Researcher: The target is an ANR family transcriptional regulator from Enterobacterales: MNMLNRYSRNGQILRYQRAASLAIRFEINEQWIEANETWNYAARIAPQSRWQMFSRERAQKCKHRYKR

The starting binder is a nanobody, numbered sequentially along its chain: QVQLVESGGGLVQAGGSLRLSCAASGFTGEIYFTYWYRQAPGKEREWVAAISSSGGRTRYADSVKGRFTISRDNAKNTVYLQMNSLKPEDTAVYYCNVLAFTDEGGVENYWGQGTQVTVSA

Structure prediction before any mutation:
């Protein structure tokens, strides 16, 4: 295995993907409060602005759902 | 090191009340969810209640709504389950479960050892 100068960036991507995957599982299970909070967390750790914006939009949709 | 310690279980007559505690230590992350689960003999573990860390929002299984209340004391880093109007079918080992996000961005799942609740007729 080669040591890469971008090793921390790969870690950031993986951590985001784990958080987003968990948020999606919460959405599927209709756990809207958890989905909202997990998407907000994903947005804070997102390594790219497009992923941050996507995650915030998902969080808002989840928040709207649990008020119903 | 993360530790969850449940307490407050015991023997109580139907119609009685108990308050369970889940004391948490060693958490370094910002966001976590706390759940209570229970497992009766010969049955699968079932979800009972949930509380979020960020908003104090709560949810309950239909079987306990109106009788059980989950709450949090941030000063003691402790989550409670107030159980009122207890029924024999509430007899189970009650488990505290925490999903935590670490400072490294990881997601960790922790379980306590459980506390026995026995409700006699």

Modeller: All structures and changes in binding here are predicted, not measured.

Researcher: The first trial is Phe33His+Ser54Asn+Arg57Trp. Phe33 in CDR1 rests against the target's Phe26, Glu34 and Glu37. In CDR2, Ser54 grazes target Glu37, while Arg57 contacts Ile33 and hydrogen-bonds to Tyr66. True or false: the prediction is a loss of binding.

Modeller: True, and the starting sequence stays. No reliable binding arrangement emerges. A more polar ring at 33 or the loss of arginine's hydrogen bond could be responsible.

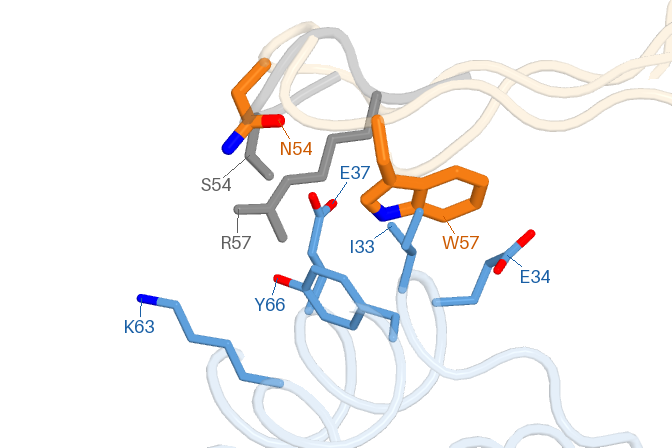
Binder Arg57Trp and Ser54Asn near target Ile33, Glu37 and Tyr66, with old side chains gray, new ones orange and target residues blue. Here and below, any dashes link polar atoms that lie close in one sampled model; the text counts only contacts that most of the models share.

Researcher: Next is Ser54Asn+Leu99Phe. Leu99, in CDR3, lies against the target's Phe26. Would the variant be expected to bind less well?

Modeller: Yes, less well, so neither substitution is kept. Its placement is uncertain. Phenylalanine may crowd Phe26, though Asn54, common to both trials, is also a suspect.

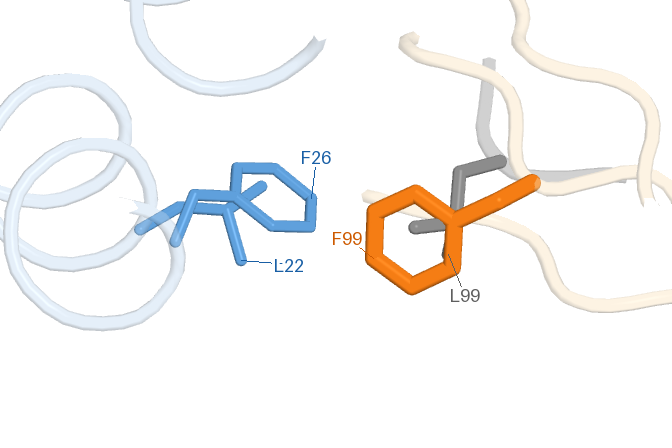
Binder Leu99Phe beside target Leu22 and Phe26.

Researcher: Ser54His+Arg59Met changes the lightly engaged Ser54 and a CDR2 arginine that touches target Ile33 and forms a salt bridge with Glu34. Claim: predicted binding stays about equal.

Modeller: False; it is predicted to be far better, and this becomes the parent sequence. The binder shifts, setting His54 against target Tyr41 and Met59 against Ile33 and Glu34. Binder Tyr32, Ser52 and Phe101 gain packing with the target's Leu22, Glu37 and Arg18, respectively. Closer packing plausibly outweighs the lost salt bridge, but neither substitution can take sole credit.

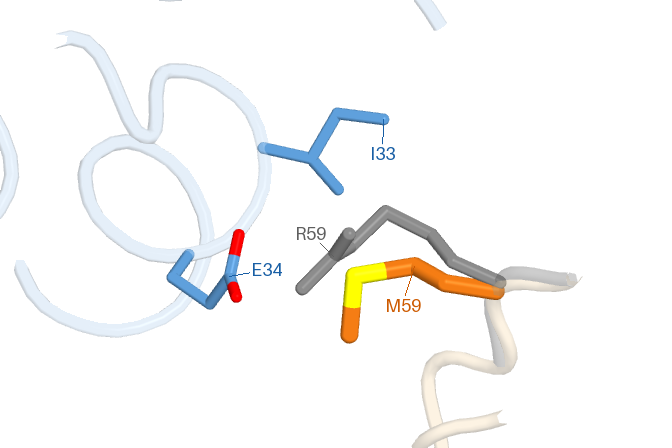
Binder Arg59Met beside target Ile33 and Glu34.

Researcher: Phe101Trp+Glu108Thr alters CDR3, where Phe101 touches the target's Arg18 and Leu22 and Glu108 has no lasting contact. Is my colleague right to expect poorer binding?

Modeller: No, modelled binding is much stronger, and both substitutions enter the parent sequence. Trp101 lies against target Arg18 alone, and Thr108 makes no stable contact. The broader indole ring may suit arginine's long, positively charged side chain, though the contacts alone don't explain the gain.

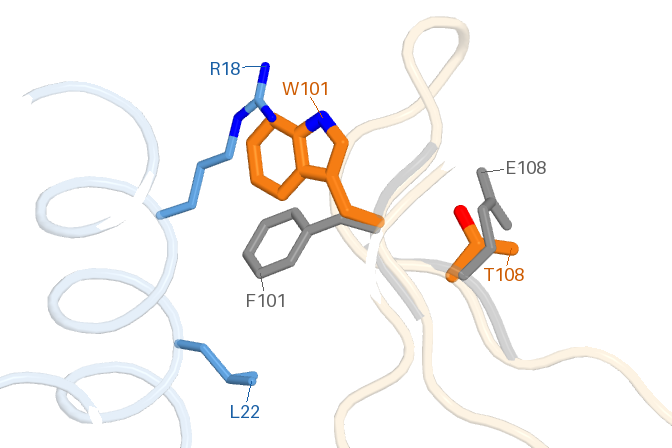
Binder Phe101Trp and Glu108Thr, with target Arg18 and Leu22.

Researcher: Phe33Arg+Trp101Phe+Val107Thr replaces the rings against target Phe26 and Arg18, plus a CDR3 valine that skims Leu22 and Arg25. True or false: this costs predicted binding.

Modeller: True, a great deal, so the parent sequence stands. The complex has no dependable structure. Arg33 might seem suited to the target's nearby glutamates, but it gives up aromatic packing against Phe26. The other two substitutions may contribute.

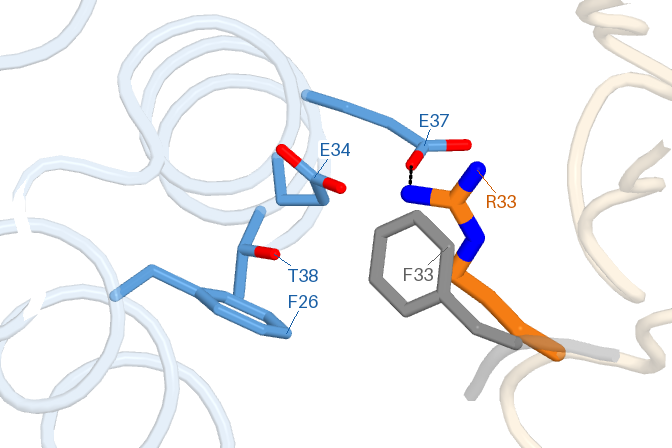
Binder Phe33Arg near target Phe26, Glu34, Glu37 and Thr38.

Researcher: In Phe33Val+Ser52Thr, the same Phe33 changes along with a CDR2 serine that nestles against and hydrogen-bonds to target Glu37. Would modelled binding fall below the parent sequence's?

Modeller: Yes, far below, and the pair is dropped. No convincing fit appears. Valine is hydrophobic but probably too short to span the ring's contacts. Threonine keeps the hydroxyl, yet its extra methyl could crowd Glu37.

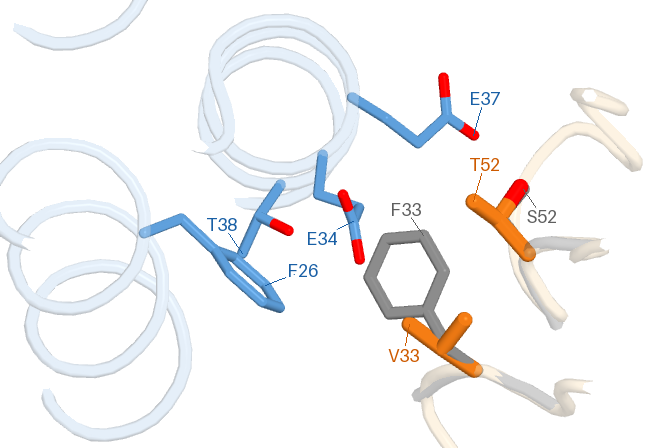
Binder Phe33Val and Ser52Thr near target Phe26, Glu34 and Glu37.

Researcher: Tyr32Asp+His54Ile replaces the CDR1 ring on target Leu22 and the CDR2 ring on Tyr41. Claim: variant and parent sequence bind about equally in the prediction.

Modeller: False; the variant is predicted to bind far worse and is set aside. Its position is unresolved. Aspartate is a poor partner for leucine's nonpolar surface, and branched isoleucine may fit Tyr41 awkwardly.

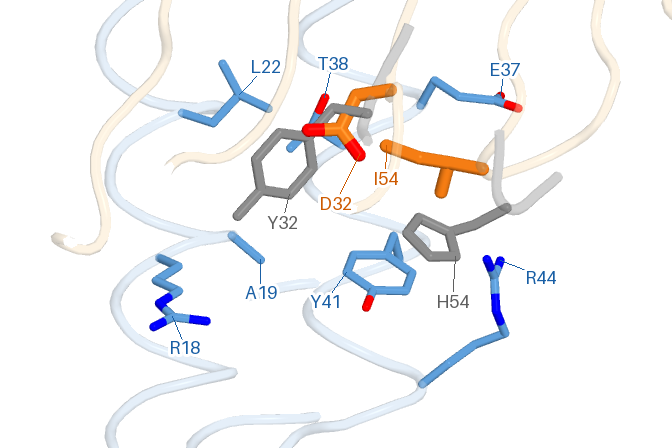
Binder His54Ile and Tyr32Asp near target Leu22 and Tyr41.

Researcher: Consider Tyr35Gln+Arg57Glu. Tyr35 in CDR1 hydrogen-bonds to target Glu34. Arg57 now hydrogen-bonds to the target's Asn36 and Tyr66 and lies along Glu37. My colleague expects weaker binding. Do you agree?

Modeller: Yes, it is predicted to be much weaker, so the parent sequence remains. There is no trustworthy arrangement to inspect. Glu57 would put negative charge beside target Glu37, and glutamine may not reach as far as Tyr35.

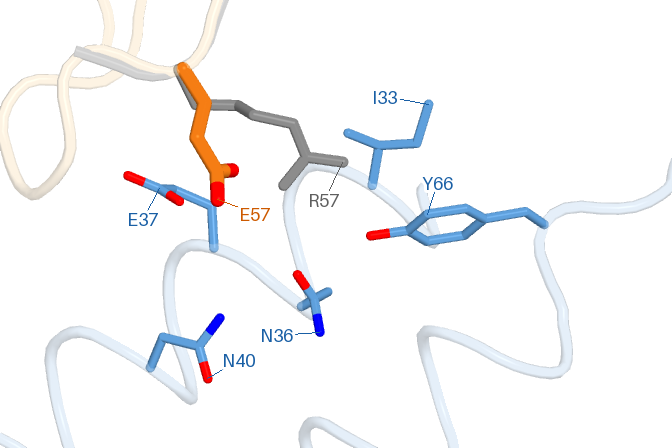
Binder Arg57Glu near target Asn36, Glu37 and Tyr66.

Researcher: His54Ser+Trp101Phe restores two starting residues in place of those touching target Tyr41 and Arg18. True or false: computed binding drops.

Modeller: True, sharply, and the reversions are discarded. The binder shifts: Ser54 hydrogen-bonds to target Glu37, Phe101 meets Leu22, and binder Gly55 loses its backbone hydrogen bond to Glu37. Since Met59 and Thr108 are still present, this suggests that the larger side chain at 54, at 101 or at both matters.

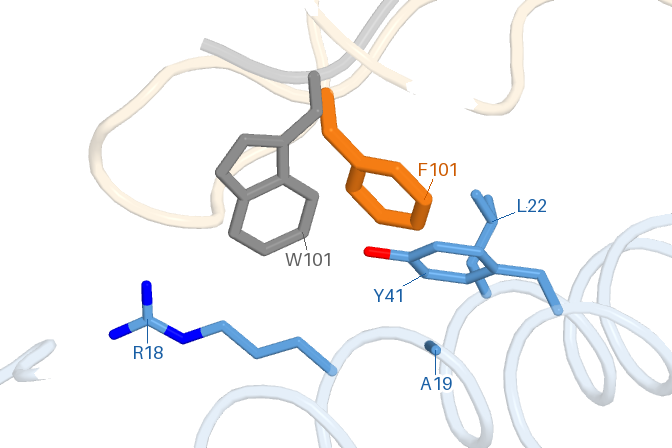
Binder Trp101Phe near target Arg18, Ala19, Leu22 and Tyr41.

Researcher: Phe33Pro+His54Asn+Arg57Thr changes the side chains facing target Phe26, Tyr41 and Asn36, respectively. Would it be predicted to bind less well?

Modeller: Yes, by a wide margin, leaving the parent sequence unchanged. No clear binding mode emerges. All three side chains shrink, and proline may also distort CDR1, so the causes cannot be separated.

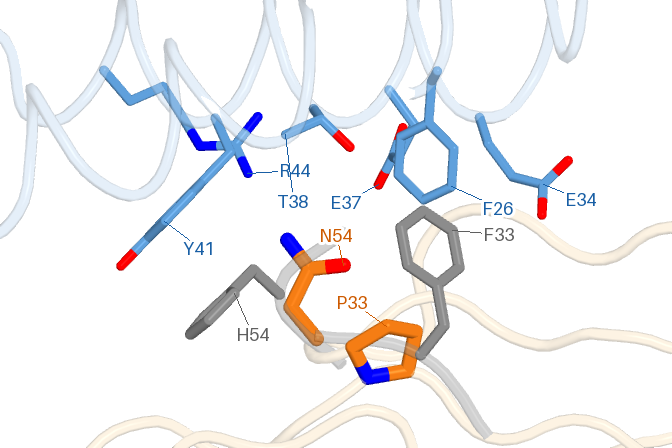
Binder Phe33Pro and His54Asn near target Phe26, Glu37 and Tyr41.

Researcher: Next is Glu30Leu+Met59Phe. Glu30 in CDR1 forms a salt bridge with target Arg15, and both touches and hydrogen-bonds to Tyr41. Met59 covers target Ile33 and Glu34. Claim: expected binding is about the same.

Modeller: False; expected binding is far worse, and neither is retained. The binder cannot be placed with confidence. Leucine can make neither of Glu30's polar interactions, and a rigid ring may fit less readily than flexible methionine.

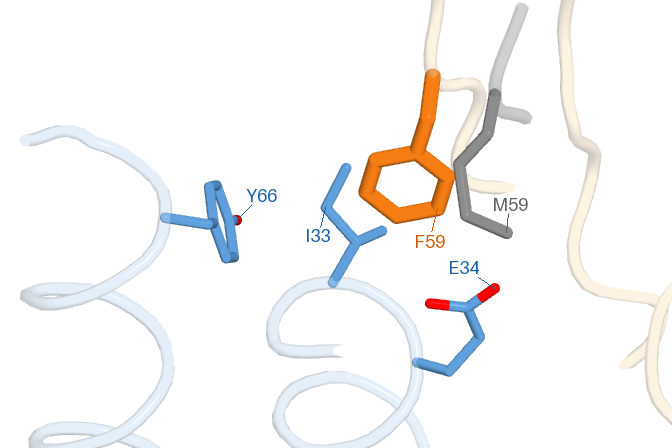
Binder Met59Phe near target Ile33, Glu34 and Tyr66.

Researcher: Tyr35Arg+Gly55Pro involves two hydrogen bonds, from Tyr35 to target Glu34 and from Gly55's backbone in CDR2 to Glu37. Is my colleague's forecast of poorer binding borne out?

Modeller: Yes, the prediction is much poorer, so the parent sequence holds. Arg35 finds no lasting partner, and Pro55 touches target Arg44. Binder Tyr32 gains contact with target Tyr41, and His54 a backbone hydrogen bond to Arg44. These apparently cannot offset the two lost bonds; proline has no backbone NH to donate.

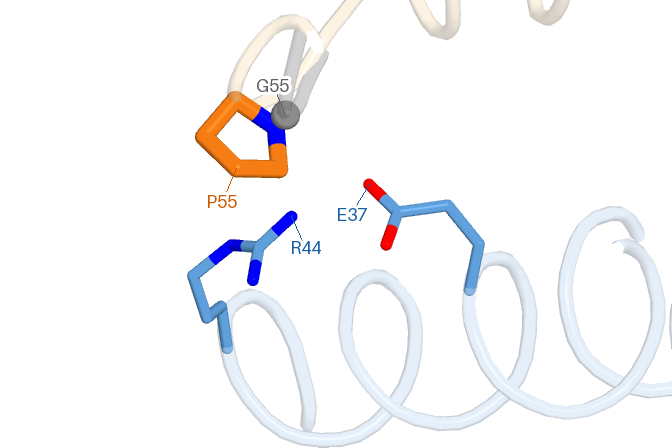
Binder Gly55Pro near target Glu37 and Arg44.

Researcher: Tyr32Glu+Arg57Asn replaces the ring on target Leu22 and the arginine reaching Asn36, Glu37 and Tyr66. True or false: some modelled binding is lost.

Modeller: True, and the loss is large, so both are dropped. Glu32 still touches target Leu22, and Asn57 lies against and hydrogen-bonds to Glu37. But the binder shifts, losing Glu30's hydrogen bond to target Tyr41, Gly55's to Glu37 and Met59's packing on Glu34. Asparagine seems too short to replace arginine's bonds to Asn36 and Tyr66.

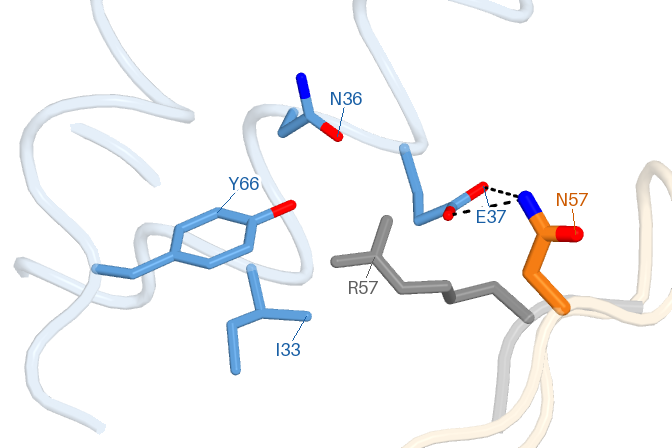
Binder Arg57Asn near target Ile33, Asn36, Glu37 and Tyr66.

Researcher: In His54Met+Thr102Ser+Gly105Glu, His54 rests on target Tyr41, while the two CDR3 residues have no consistent contact. Would predicted binding be weaker?

Modeller: No, it is predicted to be better, and this is the new parent sequence. Met54 lies against the target's Thr38 as well as Tyr41, and its backbone hydrogen-bonds to Arg44. Ser102 and Glu105 make no lasting contact. Methionine's flexible, unbranched chain is a plausible explanation, although it is not tested alone.

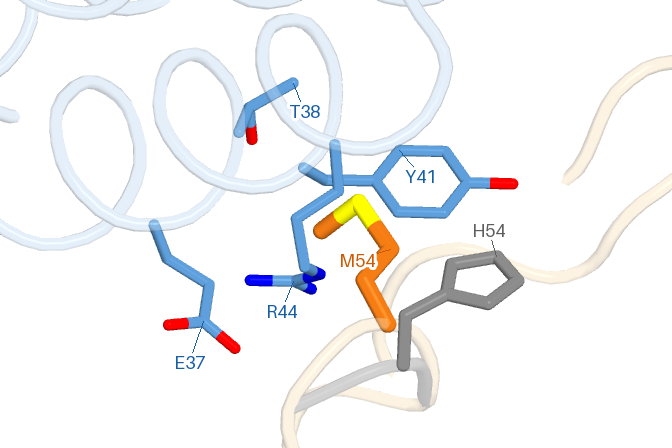
Binder His54Met near target Glu37, Thr38, Tyr41 and Arg44.

Researcher: Take Tyr35Phe+Leu99Glu+Val107Ala. Tyr35 now only brushes target Phe26 and Glu34, and Leu99 touches Leu22 and Phe26. Val107 contacts target Leu22, with a backbone hydrogen bond to Arg25. Claim: computed binding is about equal.

Modeller: False; computed binding is far worse, and the parent sequence stays. No credible complex emerges. Glutamate would bring charge into a hydrophobic patch, while alanine would cover less of Leu22.

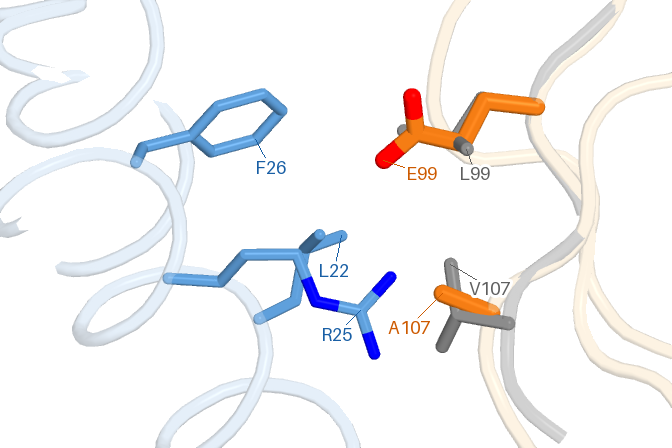
Binder Leu99Glu and Val107Ala near target Leu22, Arg25 and Phe26.

Researcher: Glu30Asp+Tyr35Ser+Arg57Gly changes the glutamate linking target Arg15 and Tyr41, the tyrosine brushing Glu34, and the arginine bonded to Asn36 and Tyr66. My colleague expects poorer binding. What is your view?

Modeller: The prediction agrees, by a large margin, so none is kept. The binder sits differently, with Asp30 just grazing target Gln17, and Ser35 and Gly57 out of steady contact. Aspartate preserves the charge, but shortening all three side chains probably puts their partners out of reach.

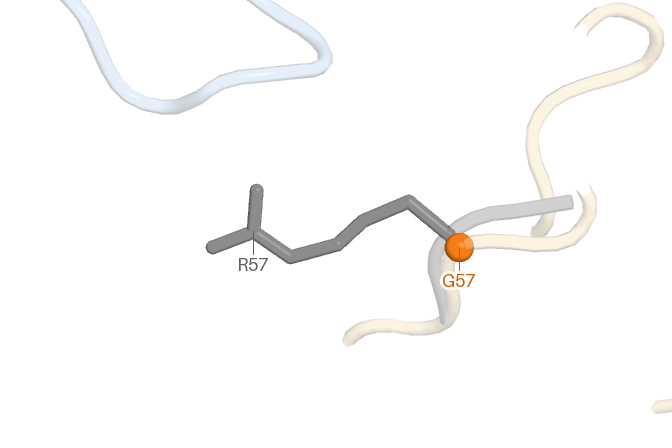
Binder Arg57Gly, with no target residue close enough to be drawn.

Researcher: Which design is best overall?

Modeller: The one carrying Ser54Met+Arg59Met+Phe101Trp+Thr102Ser+Gly105Glu+Glu108Thr. It is predicted to bind far better than the start, with a confidently modelled interface.

Its sequence is: QVQLVESGGGLVQAGGSLRLSCAASGFTGEIYFTYWYRQAPGKEREWVAAISSMGGRTMYADSVKGRFTISRDNAKNTVYLQMNSLKPEDTAVYYCNVLAWSDEEGVTNYWGQGTQVTVSA

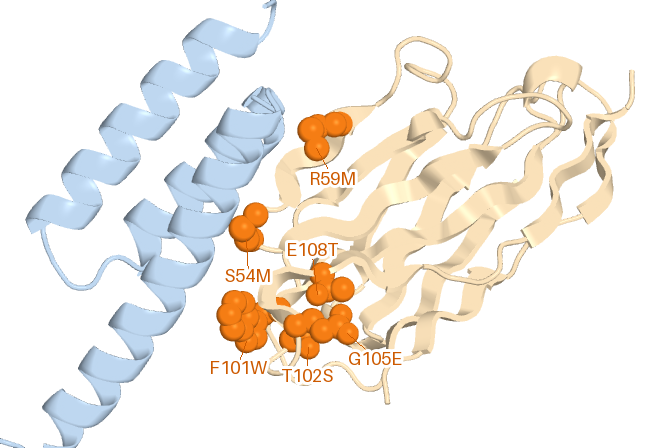
The whole final complex, with the target pale blue, the binder pale orange and side chains that differ from the start as orange spheres.

Researcher: What does this target want from a binder?

Modeller: The predictions favor nonpolar cover for its helical Leu22 and Phe26, supplied by the binder's aromatic Tyr32 and Phe33 and aliphatic Leu99 and Val107. They favor flexible methionines at binder 54, against target Thr38 and Tyr41, and at 59, against Ile33 and Glu34, with a broad tryptophan ring at 101 against Arg18.

The favored polar contacts need reach and placement. Binder Glu30 engages target Arg15 and Tyr41, Arg57 reaches Asn36 and Tyr66, and small Ser52 and the Gly55 backbone hold Glu37.

The predictions argue against charge at binder 32, 33 or 99, shorter side chains at 30 or 57, and proline at 55. Every variant replacing Phe33, Tyr35 or Arg57 fares worse. Since all substitutions come in groups, these preferences for individual positions remain inferences.